# Mutating a minibinder against a bacterial DUF6933 protein

The target was a bacterial protein containing DUF6933, a domain of unknown function, and the sequence used may represent just one domain of it.

Target sequence: MKIRATSKLLNISGIASIKDESDPCETLPGEWYAGIMSLLRPGKFAVHFLHYPTYISIFIPGKSLNKLIPLLPQKVSSYLKRNGYSKLESSFQLNTSPEIFATNSRRMLGHMNQIKYALEYHFAIAYSIEEINFEHIEDQYLKYLFGGKYKGRNYIRPRDQLDNFLIQHTIDKQ

The binder began as a helical miniprotein of 70 residues: DEERREAVFQLVFSLFFFFLIRISSSGSSSGSSAEELKLLVRYVKKIAKQNNVPFDEALKVAEERFKELE

In silico complex, binder last:
């Protein structure tokens, strides 16, 4: 399981920055980009895990990547099951040992920052931390549009990505 | 530049996207939602001004992206 964490998240987690210059895989299992966001309360954070190439999002409360990575397999499995993609679970190879690297994509960092800034704005005006339902946010982000440049028609929608992999999975079993 | 403009357009879309998630979860407090929308619109105006992007253009692009959700 390849994890690509931001410098801020690595620093907070006490993890060395290790570069991996390999090109991203366009197929599953893919890799997870990880960034930290504030819940706008003292000492309250969450880590945003953004998957490539599906662009699905998982949010886990906490700030220590070493403590949160062990939770990620179950979170992804639950996400896939509740959204109708359980057939893809084995393709994500969730039971493999984690490898942690620095981020290597300005585009993925940009996507993560857009989500972070928008959510942090809304967290600042939320009533309490207990009102934040991360599973609901994750599920709604299935239909989120990750920006195409300028033309507006090159959007990436996580639901479309998952549907395409599900179709390919079905073909490969035949 | 075009990268800065696109970043603004996406941020505005993301702000409204999550706003709609929040109001659909909270039920029906139309008065509270109206005040939150006013605050959000003021924040979007500030972002647009700080980045030299016309506010009406930022809203138009966000509306176009919301049409793609259907």
């Amino acid at each position: 399981m390849k994890i690509r964490a931001t410098s801020k998240l690595l620093n907070i987690s006490g993890i060395a920055s290790i570069k991996d210059e390999s090109d991203p895989c366009e197929t599953l299992p893919g890799e997870w980009y990880a960034g930290i966001m504030s819940l706008l309360r003292p000492g309250k954070f969450a880590v945003h895990f953004l998957h490539y190439p599906t662009y699905i999002s998982i949010f886990i409360p906490g700030k220590s990547l070493n403590k949160l990575i062990p939770l990620l397999p179950q979170k992804v499995s639950s996400y896939l099951k509740r959204n109708g993609y359980s057939k893809l679970e084995s393709s994500f190879q969730l039971n493999t040992s984690p490898e942690i690297f620095a981020t290597n994509s300005r585009r993925m960092l940009g996507h993560m920052n857009q989500i972070k800034y928008a959510l942090e704005y809304h967290f600042a005006i939320a009533y309490s931390i207990e009102e934040i339902n991360f599973e609901h946010i994750e599920d709604q982000y299935l239909k989120y549009l990750f920006g195409g440049k300028y033309k507006g028609r090159n959007y990436i929608r996580p639901r479309d990505q998952l549907d395409n992999f599900l179709i390919q999975h079905t073909i490969d079993k035949q | 530049d075009e990268e800065r403009r696109e970043a603004v357009f996406q941020l505005v879309f993301s702000l409204f996207f999550f706003f709609l998630i929040r109001i659909s979860s909270s039920g029906s407090s139309s008065g509270s939602s109206a005040e939150e929308l006013k605050l959000l619109v003021r924040y979007v105006k500030k972002i647009a001004k700080q980045n030299n992007v016309p506010f009406d253009e930022a809203l138009k692009v966000a509306e176009e992206r919301f049409k793609e959700l259907e």

The site comprised a helical stretch of the target bearing Gln114, Ala118, Tyr121 and His122, further helical residues around Gln140 and Tyr141, and a loop from Tyr144 to Arg157. The binder's first helix lay across it, with the second beside the target's Tyr121 and the third beside the loop.

All structures and outcomes here were computed, so every statement about binding is a prediction with no measured affinity behind it. Each round tested a binder mutation against the incumbent, the best design so far, which changed only when a mutation improved on it.

## Around the target's Tyr121, His122 and Tyr127

Y43H, in the second helix, was predicted to be harmless. Histidine rested against the target's Tyr121 as tyrosine had, suggesting that a smaller ring could do the same job. The starting design remained the incumbent.

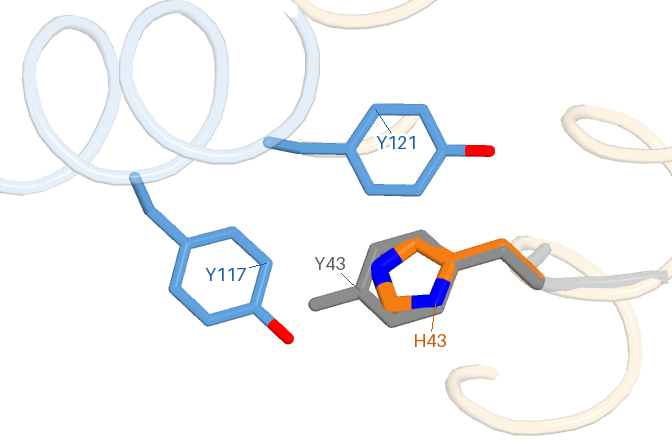
Y43H beside the target's Tyr117 and Tyr121, with the old side chain gray, the new one orange and target residues blue. These views use one predicted model apiece and draw its polar contacts as dashes; the text follows the consensus of the predictions, so the two can differ.

With R22K, in the first helix, predicted binding improved, and the mutation was carried forward. Arginine had both touched and hydrogen-bonded to the target's His122, whereas lysine kept only the packing. A lost bond does not explain a gain, though the slimmer side chain may have fitted more easily.

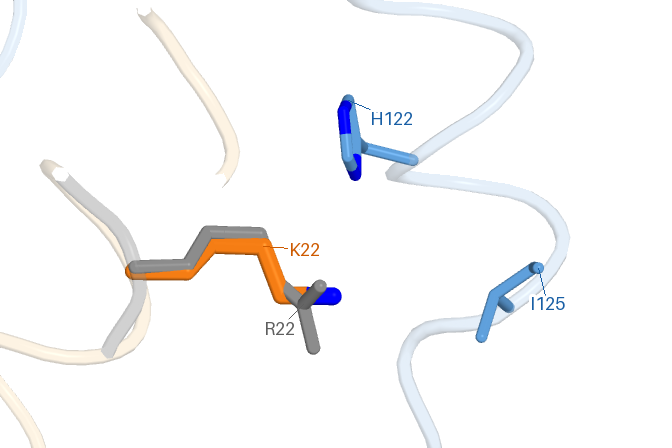
R22K with the target's His122 and Ile125.

S32R left predicted binding unchanged. In place of a second-helix serine with no steady contact, arginine reached the target's Tyr127 and formed a salt bridge with its Glu131. Exposed charge pairs often barely repay the cost of shedding water, which may be why this one added nothing.

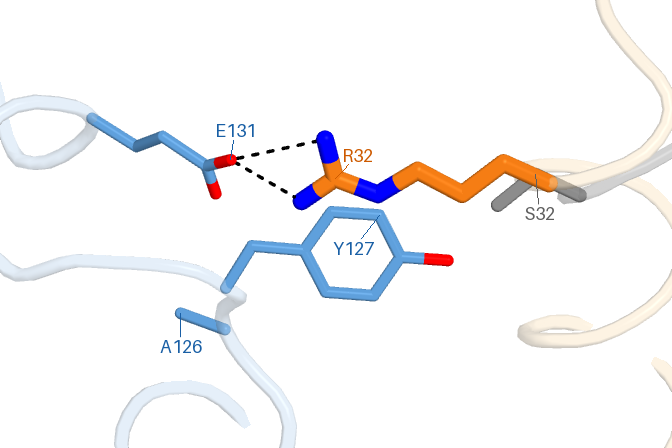
S32R near the target's Ala126, Tyr127 and Glu131.

The next round, F19Y, was predicted to be harmless. Phenylalanine in the first helix had leaned on the target's His122, while tyrosine only grazed it, so close contact here seemed dispensable. The R22K design stayed the incumbent.

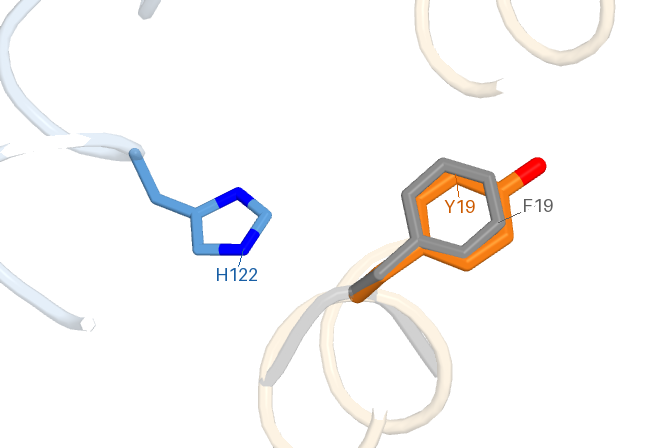
F19Y next to the target's His122.

## The central helix and its flanks

F17M was predicted to be very harmful. The binder's Phe17 had nestled among the target's Gln140, Tyr141, Lys143 and Tyr144. With methionine, the binder could not be placed reliably, so there were no new contacts to interpret. A flexible chain probably could not replace a broad, rigid ring against those tyrosines.

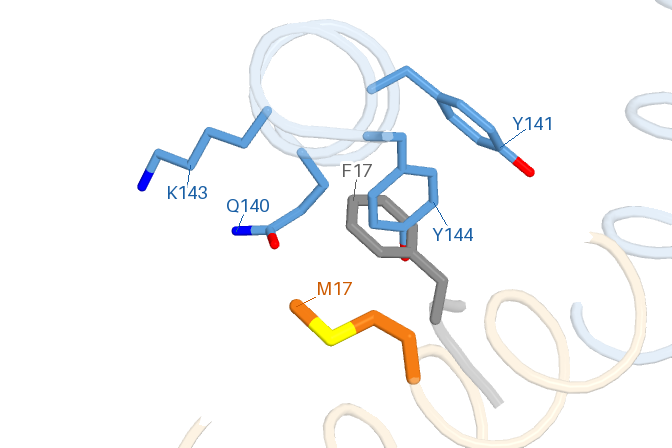
F17M with the target's Gln140, Tyr141, Lys143 and Tyr144.

Predicted binding was greatly reduced by L40F. Leucine in the second helix had lain against the target's Tyr121 and hydrogen-bonded to it through the backbone, but phenylalanine hardly reached it. The binder's Leu11 and Phe19 also lost contact with the target's Ala118 and His122, respectively, suggesting that the bulky ring disturbed the seating of the first helix.

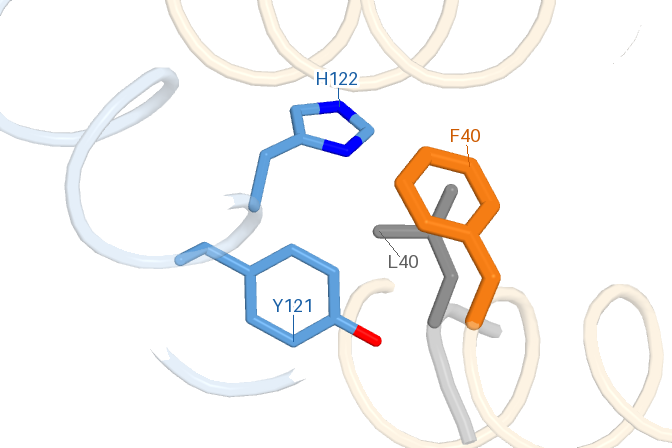
L40F beside the target's Tyr121 and His122.

R65F, in the third helix, also sharply reduced predicted binding. Arginine had lain along the target's Tyr155 and hydrogen-bonded to it, whereas phenylalanine merely brushed the target's Leu145. This loop appeared to suit a long side chain able to donate hydrogen bonds.

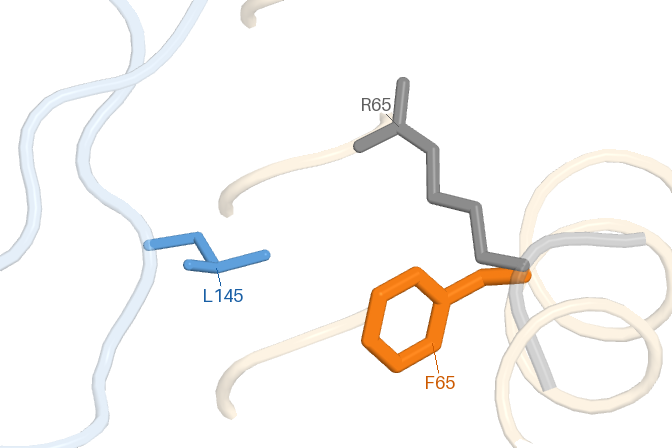
R65F near the target's Leu145, with the old binder laid onto the new pose.

In the first helix, I21Y was predicted to be harmful. Isoleucine had fitted against the target's Gln140 and Tyr141, and tyrosine retained only Gln140. The larger, partly polar side chain may have been unable to settle into the same space.

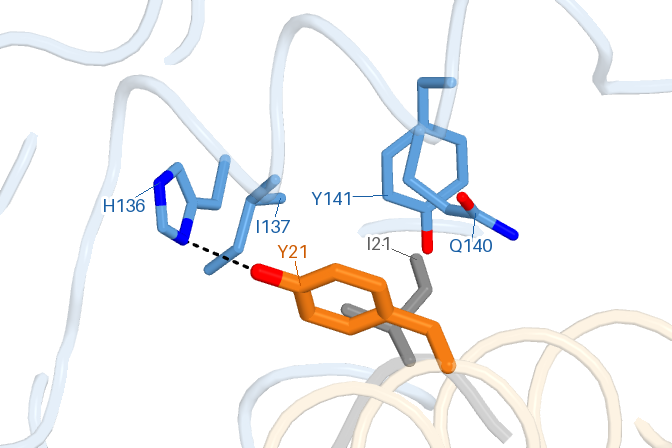
I21Y among the target's His136, Ile137, Gln140 and Tyr141.

## From the target's Gln114 to His122

Predicted binding was unchanged by L11I. Leucine had touched the target's Tyr117 and Ala118, with a backbone hydrogen bond to its Gln114; isoleucine instead rested against Gln114 and Tyr117. The binder's Tyr43 gained a hydrogen bond to the target's Tyr117, perhaps offsetting the lost contacts.

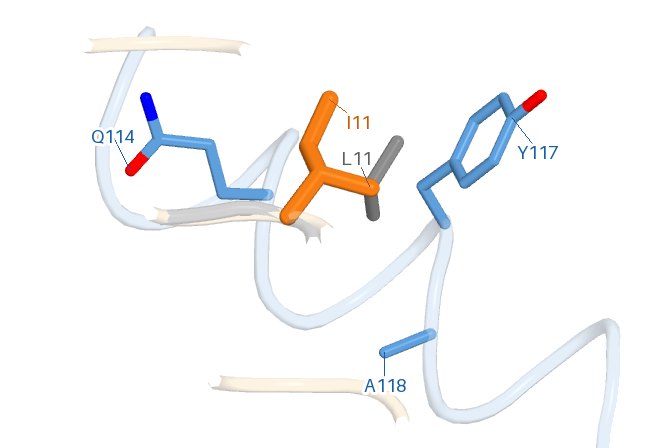
L11I with the target's Gln114, Tyr117 and Ala118.

A7S, one helical turn earlier, was predicted to be harmless. Both residues hydrogen-bonded to the target's Gln114 through the backbone, an interaction that needs no particular side chain. The incumbent still carried only R22K.

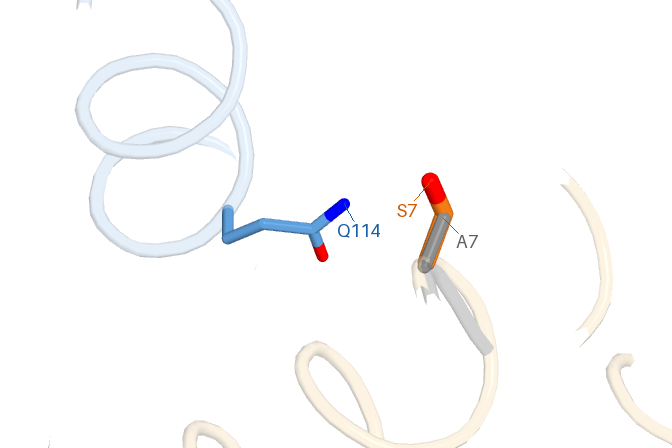
A7S beside the target's Gln114.

F18V was predicted to be helpful and joined R22K in the incumbent. Phenylalanine had contacted the target's Leu119, His122 and Ile137; valine kept Leu119 and His122 but traded Ile137 for Ala118. The binder's Lys22 also gained a hydrogen bond to the backbone of the target's Ala126, although its Leu11 lost packing. The smaller hydrophobic group may have let the helix seat more comfortably.

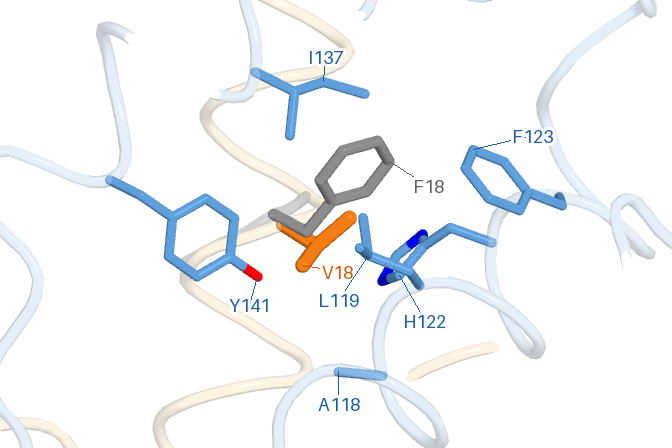
F18V among the target's Ala118, Leu119, His122, Phe123, Ile137 and Tyr141.

L40I made no difference to predicted binding. Isoleucine gave up leucine's contacts with the target's Tyr121 and settled against its His122. Losing Tyr121 was therefore tolerable, which pointed to bulk or shape as the likelier problem with phenylalanine.

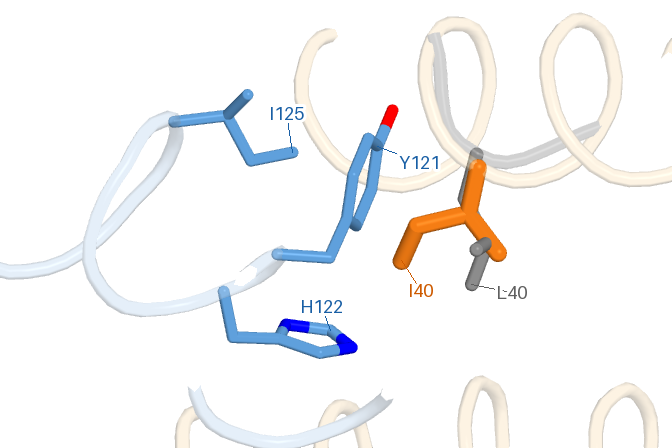
L40I near the target's Tyr121, His122 and Ile125.

## The loop and the edges of the site

L69A, near the end of the third helix, was predicted to be harmless. Alanine still touched the target's Leu145, so the extra length of leucine apparently contributed little.

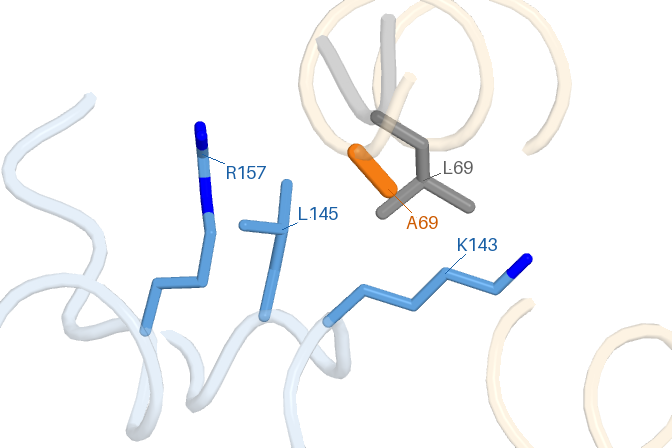
L69A with the target's Lys143, Leu145 and Arg157.

For R4T, at the start of the first helix, predicted binding was greatly reduced. Arginine had made no steady target contact, yet threonine met the target's Tyr155, while the distant binder residue Lys22 lost its hold on the target's Ala126 and Tyr127. This suggested a shifted pose, but the contacts did not reveal its cause.

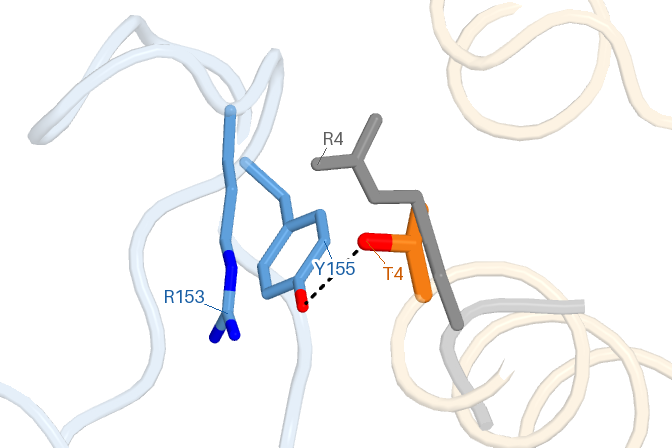
R4T near the target's Arg153 and Tyr155, with the old binder laid onto the new pose.

I21S reduced predicted binding. In this incumbent, isoleucine lay against the target's Ile137, Gln140 and Tyr141. Serine kept Gln140, hydrogen-bonded to it and added a backbone bond to the target's His136, but lost Ile137 and Tyr141. Since tyrosine had also lost Tyr141, well-fitted hydrophobic contact seemed to matter more here than added hydrogen bonds.

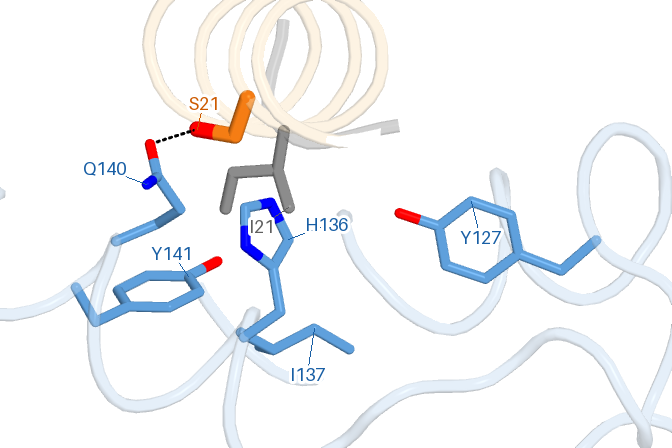
I21S among the target's Tyr127, His136, Ile137, Gln140 and Tyr141.

L40M was predicted to be harmless. Methionine preserved both the packing and the backbone hydrogen bond with the target's Tyr121, consistent with a position that accepted leucine-sized, nonaromatic side chains.

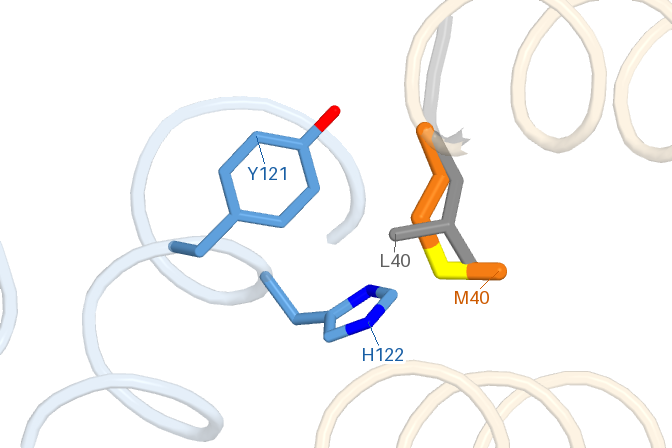
L40M beside the target's Tyr121 and His122.

With E6I, predicted binding was again unchanged. Glutamate in the first helix had only skimmed the target's Gly147 and Tyr150, and isoleucine found no steady partner. A salt bridge between the binder's Glu68 and the target's Arg153 also disappeared without evident cost.

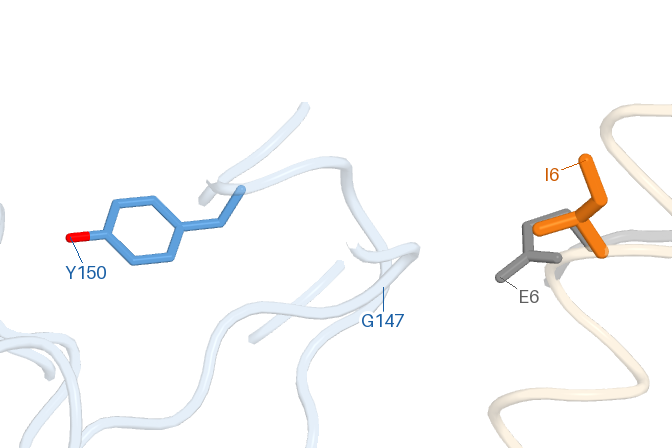
E6I near the target's Gly147 and Tyr150.

## The whole interface

The best design overall was R22K+F18V, which had a confidently modelled interface and improved predicted binding over the start.

Final sequence: DEERREAVFQLVFSLFFVFLIKISSSGSSSGSSAEELKLLVRYVKKIAKQNNVPFDEALKVAEERFKELE

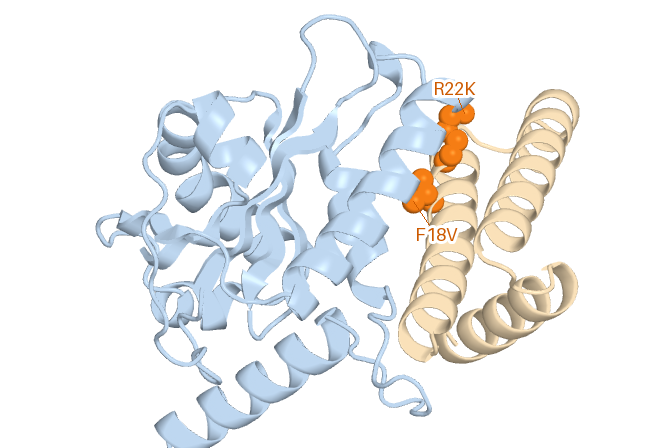
The final complex, with the target pale blue, the binder pale orange and the side chains that differ from the start shown as orange spheres.

The predictions favored a first helix with fitted hydrophobic side chains: aromatic Phe17 against the target's Tyr141 and Tyr144, medium-sized Ile21 against its Ile137 and Tyr141, and compact Val18 by its Leu119 and His122. Lysine was preferred to arginine at binder position 22. The binder's Gln10, Phe13, Ser14 and Leu15 also lined the interface but were never varied.

On the flanks, the predictions favored leucine, isoleucine or methionine at binder position 40, Arg65 against the target's Tyr155, and keeping Arg4 despite its lack of steady contact. Binder positions 6, 7, 11, 19, 32, 43 and 69 tolerated the substitutions tried. The changes predicted to be worth avoiding were phenylalanine at 40 or 65, methionine at 17, threonine at 4, and either a large aromatic or a small polar residue at 21.